The binder covered a largely nonpolar surface of the redox-sensing transcriptional repressor Rex from a Pirellulales bacterium, spanning a long helix near the C-terminus, a shorter helix, and neighboring strands and loops.

Target: MSPDSGKPKSGRDIKTLINDIENFLGYNDVSDAIVVGVGHLGEAFMRYKGFSEFGLNVLAGFDLDETKIGKKVDGKEIFSMDKMSNLISRLKVNIAILTVPSDAANAVSKLLVSSGIKAIWNFATIHLDVPEDIVVENVNLASSLAVLSHKLNKKILKENK

Starting binder, a 68-residue helical hairpin: SLSDEELRRRIEELYIASAEGMARFEDLLEEAYERGDDEKFEEVLEAFFEFMAEMKEKMRELEREIDQ

In silico complex, binder last:
């Protein structure tokens, strides 16, 4: 078993995500990321050691909650959302892990894109309305399956004509 | 290839399996978080990534069947 394939179960989906982002963006190096929305899942991603093994380096978190801003998770600071555009630009962050509630996800994604984010790993349950040149990896398959169902319905309607 | 009715059934089954898996992993992640059990949390998270990869592969298989 080779070292590259010796990581049997963990990290394959993450490596695929990173490869897709790197291929689309033309990067082949370790990619810096931020976590946006530091609830329980976002905090967990700030702690998760496995990301570094896949070339993903989580730099910081962002939240609106005053009780969280200024605190650290695994040595990484949680910043106010107001600082997001400046920090993305200064640190040249390309990747955002989006863990905000679904009703905030589209607004935050638009802010991320306008701030210079190139790729979004979307943990919300909704489709993001972002430009085509933004790589979006959706965790929730509901929207993808709805597209597939629509495609099948179109095929059936064609067959009945 | 699969019939249109079988394709519909398999899309719905995949939707249900995906939604149930998401809910189960959310519960497990929350439980590990509440206990501060970092080892368990990492184990569940990695199982979740494996689950996502499996669901996406099944979705791609269905897409190929629809496309012929």

All structures and binding effects here were model predictions, and experiments might show otherwise. Each step mutated the binder and was compared with the reference, the best design so far.

The first step changed arginine 8 to glycine, serine 18 to alanine, glutamate 46 to isoleucine and phenylalanine 48 to isoleucine, and predicted affinity was far lower. No reliable complex emerged. Losing the hydrogen bonds from Arg8 to target Asn153 and from Glu46 to target Tyr48 may have contributed.

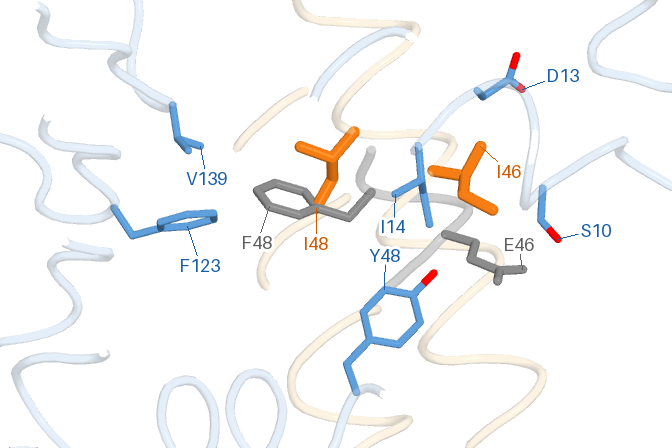
Glutamate 46 and phenylalanine 48 to isoleucine near target Tyr48 and Val139, with old side chains gray, new ones orange and target residues blue. Throughout, dashed lines are the polar contacts of just the one model drawn; some don't hold up in repeat predictions, and the text doesn't count them.

Changing leucine 29 to methionine, glutamate 34 to serine, glutamate 50 to asparagine and methionine 59 to proline was computed to be unfavorable. Again the binder's placement was uncertain. Met59 had rested on target Ser144 and Leu145, and proline probably disrupted the binder's second helix there.

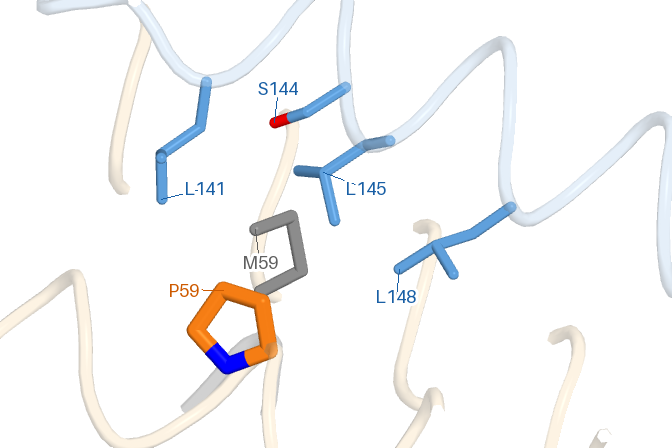
Methionine 59 to proline beside target Ser144 and Leu145.

Arginine 8 to glutamine, glutamate 30 to aspartate and phenylalanine 49 to tyrosine made a poorer predicted binder. Gln8 lost the bond to target Asn153, while Asp30 still bonded to target His40. Tyr49 kept target Ile14, Phe45 and Trp121 but lost Tyr48 and Phe51, suggesting that a hydroxyl suited this nonpolar pocket poorly.

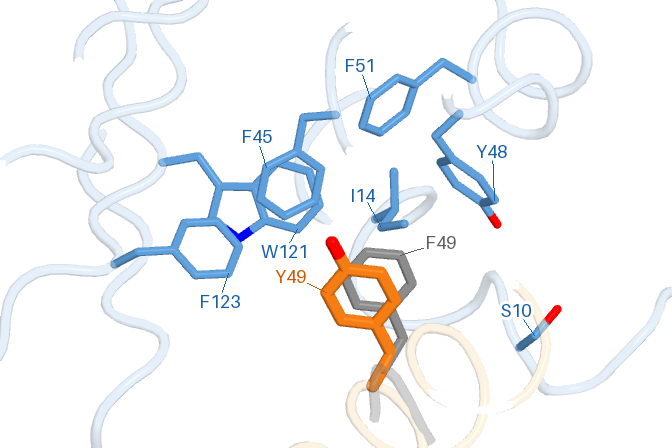
Phenylalanine 49 to tyrosine among target Ile14, Phe45, Tyr48, Phe51 and Trp121.

Arginine 8 to glutamine, now with serine 18 to asparagine and methionine 59 to tyrosine, was predicted to strengthen binding greatly, and this became the reference. Where serine had only grazed target Leu141, Asn18 hydrogen-bonded to its backbone and to Asn140. Tyr59 added target Leu148 to methionine's contacts, and Gln8 reached target Ile156. These gains apparently outweighed lost salt bridges to target Asp13 and Lys151.

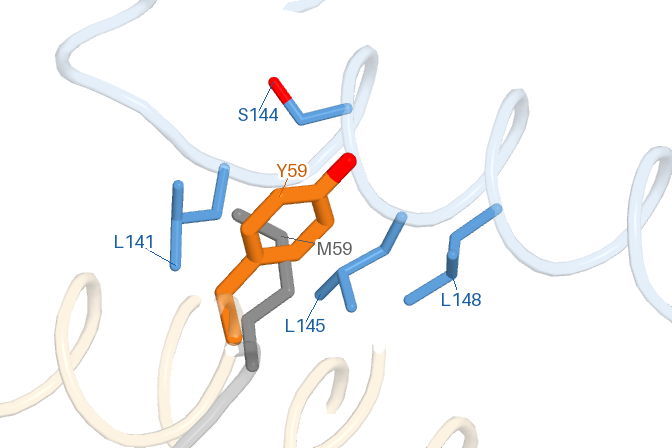
Methionine 59 to tyrosine against target Ser144, Leu145 and Leu148.

Predicted affinity was higher with aspartate 38 to phenylalanine and phenylalanine 41 to glutamate, and both were carried forward. The positions traded roles: Glu41 took over the salt bridge to target Arg47 while still touching Ala44, and Phe38 lay against that arginine. The arrangement plausibly served both its charge and its flat surface.

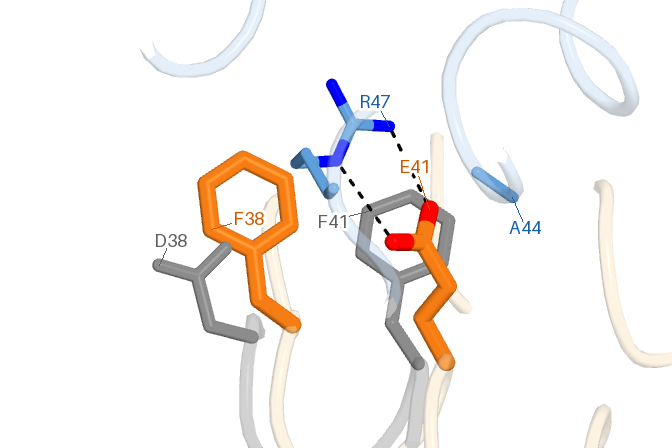
Aspartate 38 to phenylalanine and phenylalanine 41 to glutamate near target Ala44 and Arg47.

Glutamate 63 to methionine and glutamine 68 to isoleucine left predicted affinity about level, so the reference stayed. Met63 touched target Leu148 as glutamate had. Ile68 met target Lys151, but the binder's Asp67 lost its salt bridge to that lysine, perhaps cancelling any gain.

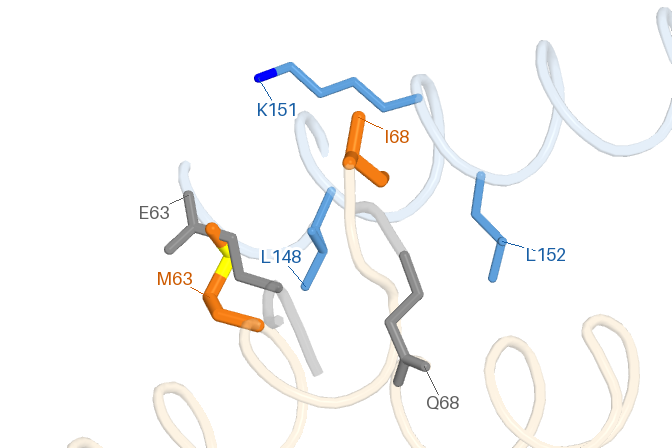
Glutamate 63 to methionine and glutamine 68 to isoleucine near target Leu148 and Lys151.

The next step, glutamine 8 and leucine 14 to methionine, phenylalanine 48 to tyrosine and methionine 55 to aspartate, was computed to be neutral and was not kept. The methionines preserved contact with target Leu152 and Leu145. Tyr48 of the binder held target Phe123 but lost Val139, while Asp55 settled against target Leu141.

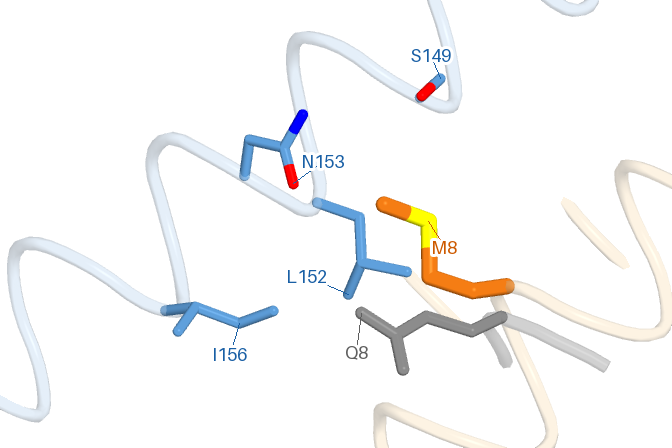
Glutamine 8 to methionine near target Leu152 and Ile156.

Leucine 29 to isoleucine, glutamate 46 to tryptophan, methionine 52 to asparagine and lysine 56 to glutamine gave a better predicted binder, the new reference. Ile29 added target Ala44 to its contact with Leu41. Trp46 exchanged hydrogen bonds to target Ser10 and Tyr48 for packing on Pro8, and Gln56 replaced a salt bridge to target Glu137 with a bond to the Asn138 backbone. Asn52 withdrew from target Trp121 and most of Val139. No mutation could be credited alone.

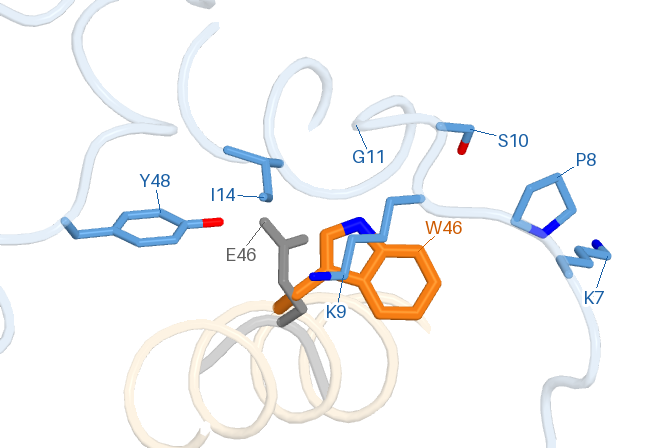
Glutamate 46 to tryptophan near target Pro8, Ser10 and Tyr48.

With leucine 7 to serine, leucine 14 to isoleucine, glutamate 41 to aspartate and leucine 45 to tyrosine, the design was less likely to bind, by the model. Ser7 and Ile14 kept their partners, but the shorter Asp41 lost target Arg47 and Ala44. The binder's Tyr45 bonded to the Ala44 backbone yet lost target Phe45, perhaps fitting less well than leucine.

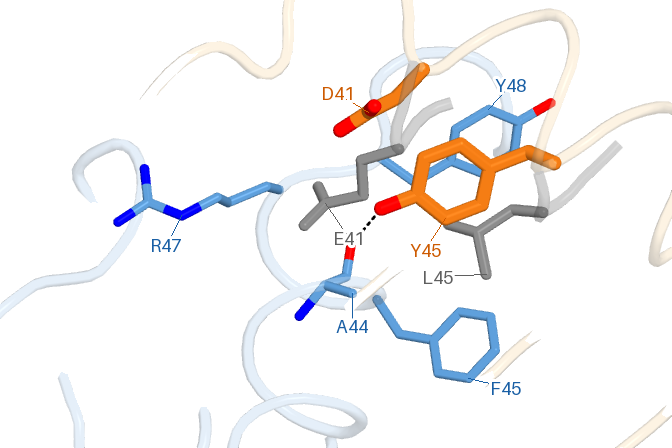
Leucine 45 to tyrosine and glutamate 41 to aspartate near target Ala44, Phe45 and Arg47.

Leucine 7 to isoleucine and tryptophan 46 to aspartate made no appreciable difference to predicted binding and were set aside. Ile7 still met target Leu152. Asp46 left target Pro8 and hydrogen-bonded to Tyr48, suggesting that either contact would serve.

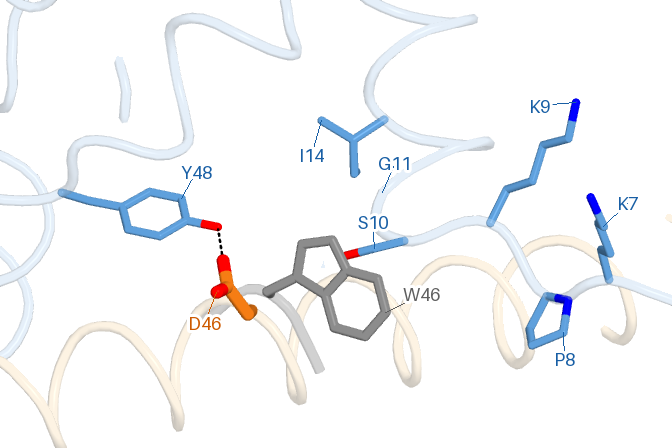
Tryptophan 46 to aspartate near target Pro8 and Tyr48.

Aspartate 4 to asparagine, tryptophan 46 to glutamate, tyrosine 59 to leucine and isoleucine 66 to valine were computed to be neutral together, leaving the reference in place. Asn4 replaced a likely repulsion from target Glu159 with a hydrogen bond, Glu46 bonded to target Tyr48, and Val66 retained isoleucine's contacts. Leu59 held target Leu141 and Leu145 but lost Ser144 and Leu148, possibly offsetting the new bonds.

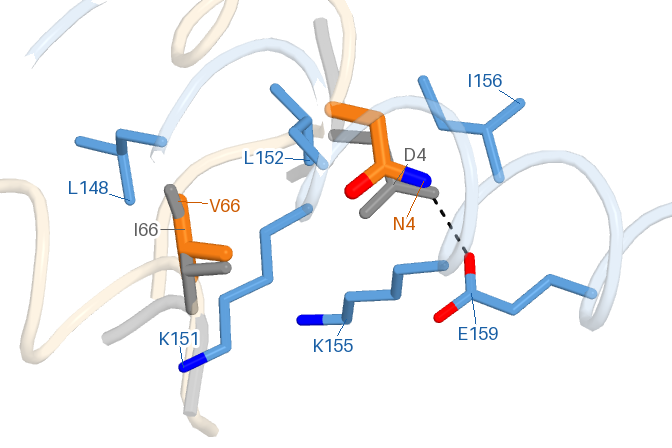
Isoleucine 66 to valine and aspartate 4 to asparagine near target Leu148, Leu152 and Glu159.

After leucine 7 to isoleucine, methionine 22 to tryptophan and phenylalanine 49 to leucine, predicted affinity was essentially unchanged, and none was adopted. Trp22 spread from target Asn140 onto Phe123 and Val139. Leu49 lost target Ile14 and Phe51 but gained Phe123, so the pocket seemed to tolerate a smaller nonpolar residue in this combination.

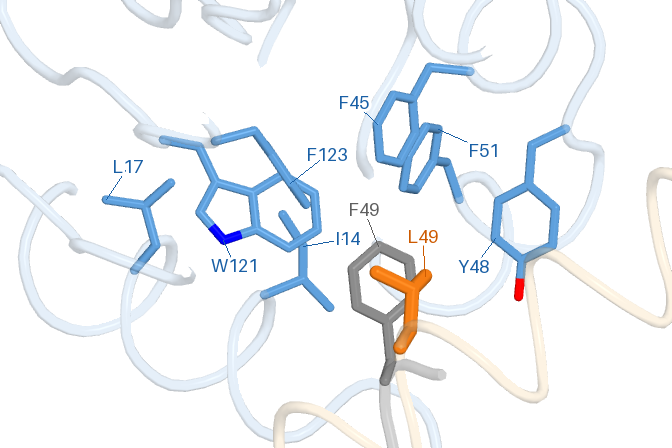
Phenylalanine 49 to leucine among target Ile14, Phe45, Phe51, Trp121 and Phe123.

Isoleucine 11 to valine and leucine 14 to glutamate were predicted to weaken binding. The shorter Val11 kept target Ser149 but no longer reached Leu148. Glu14 put a charge against target Leu145, probably costly where leucine had offered a nonpolar match.

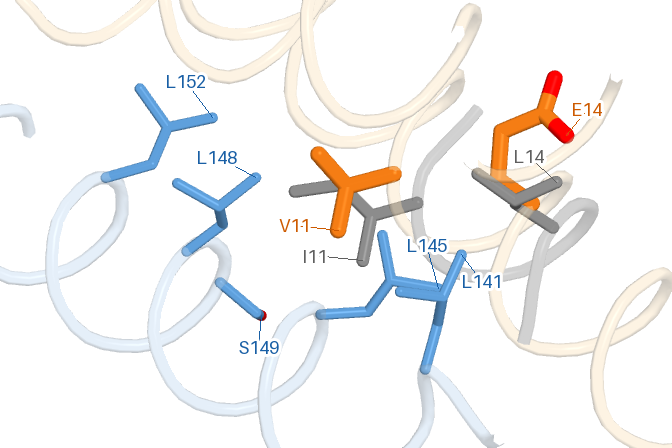
Isoleucine 11 to valine and leucine 14 to glutamate near target Leu145, Leu148 and Ser149.

Glutamine 8 to leucine, isoleucine 29 to tyrosine, glutamate 41 to aspartate and tyrosine 59 to valine produced a much poorer predicted binder. Leu8 and Tyr29 kept their partners, and Asp41 lost target Ala44 but this time held the Arg47 salt bridge. The clearest loss was at Val59, which touched only Leu145 of the target patch that tyrosine had covered.

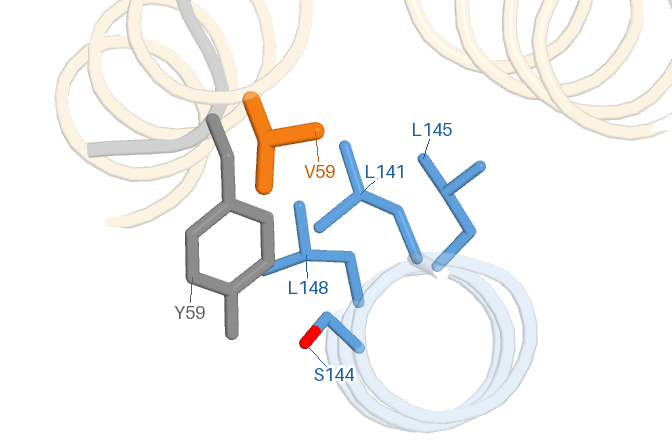
Tyrosine 59 to valine beside target Leu141, Ser144, Leu145 and Leu148.

Predicted affinity was lower for tyrosine 15 to alanine, phenylalanine 48 to leucine and tyrosine 59 to isoleucine. Ala15 lost target Ala142 and nearly all contact with Leu145, and Leu48 only skimmed target Val139. Ile59 had the same partners as the tolerated leucine, so the other lost rings, or isoleucine's weaker helix preference, may have mattered.

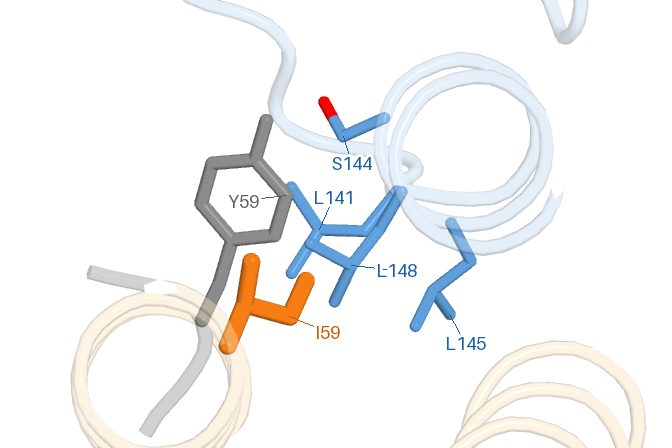
Tyrosine 59 to isoleucine beside target Leu141 and Leu145.

Phenylalanine 25 to tyrosine, phenylalanine 38 to histidine and tryptophan 46 to aspartate had little computed effect and were dropped. Tyr25 lost target Leu41, but His38 still lay on target Arg47, and Asp46 again swapped target Pro8 for a bond to Tyr48.

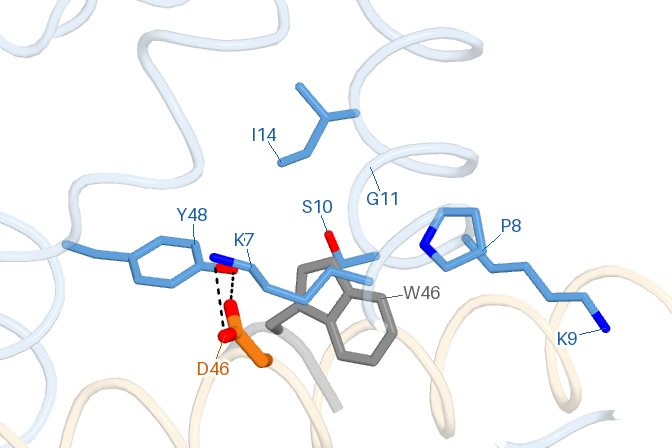
Tryptophan 46 to aspartate beside target Pro8, Ser10 and Tyr48.

Tyrosine 33 to methionine and glutamate 43 to proline were computed to be unfavorable. Met33 still met target His40 and Glu43, though the binder's Glu30 lost its bond to His40. Binder position 43 had no lasting target contact before or after, so proline may have acted by distorting the helix.

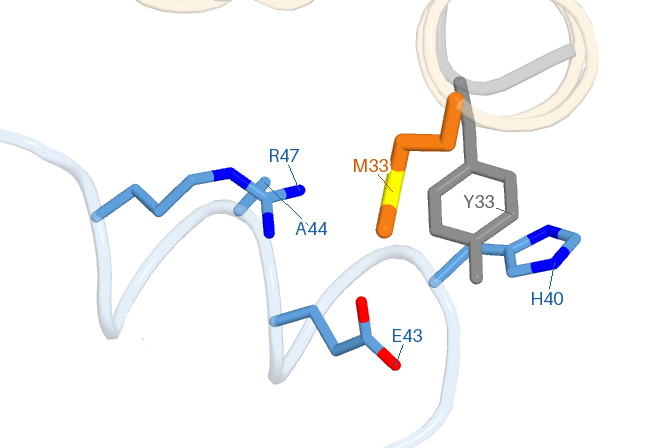
Tyrosine 33 to methionine near target His40 and Glu43.

The best design was therefore the reference set in the eighth step, carrying Gln8, Asn18, Ile29, Phe38, Glu41, Trp46, Asn52, Gln56 and Tyr59. Its interface was confidently modelled and its predicted affinity far higher than at the start.

Final binder: SLSDEELQRRIEELYIANAEGMARFEDLIEEAYERGDFEKEEEVLWAFFEFNAEMQEKYRELEREIDQ

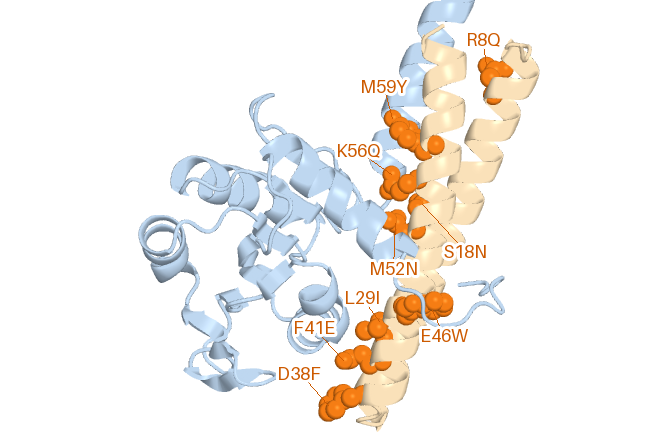
The final complex, with the target pale blue, the binder pale orange and side chains that differ from the start as orange spheres.

Although mutations always came in groups, the predictions favored broad nonpolar cover of the target's long helix from Leu141 to Leu152: binder Ile11, leucine or methionine at 14, Tyr15, and tyrosine or possibly leucine at 59. The target pocket around Phe45, Tyr48 and Trp121 suited binder Leu45 and phenylalanine or leucine at 49, with a ring at 48 beside it. Favored polar contacts were binder Asn18 at target Asn140 and the Leu141 backbone, and binder Glu41 at target Arg47, backed by a ring at 38. Binder position 46 accepted tryptophan or an acid. The predictions argued against proline within the helices, a charge at binder position 14, tyrosine at 45 or 49, aspartate at 41, and smaller side chains at 11 and 15 or valine and isoleucine at 59.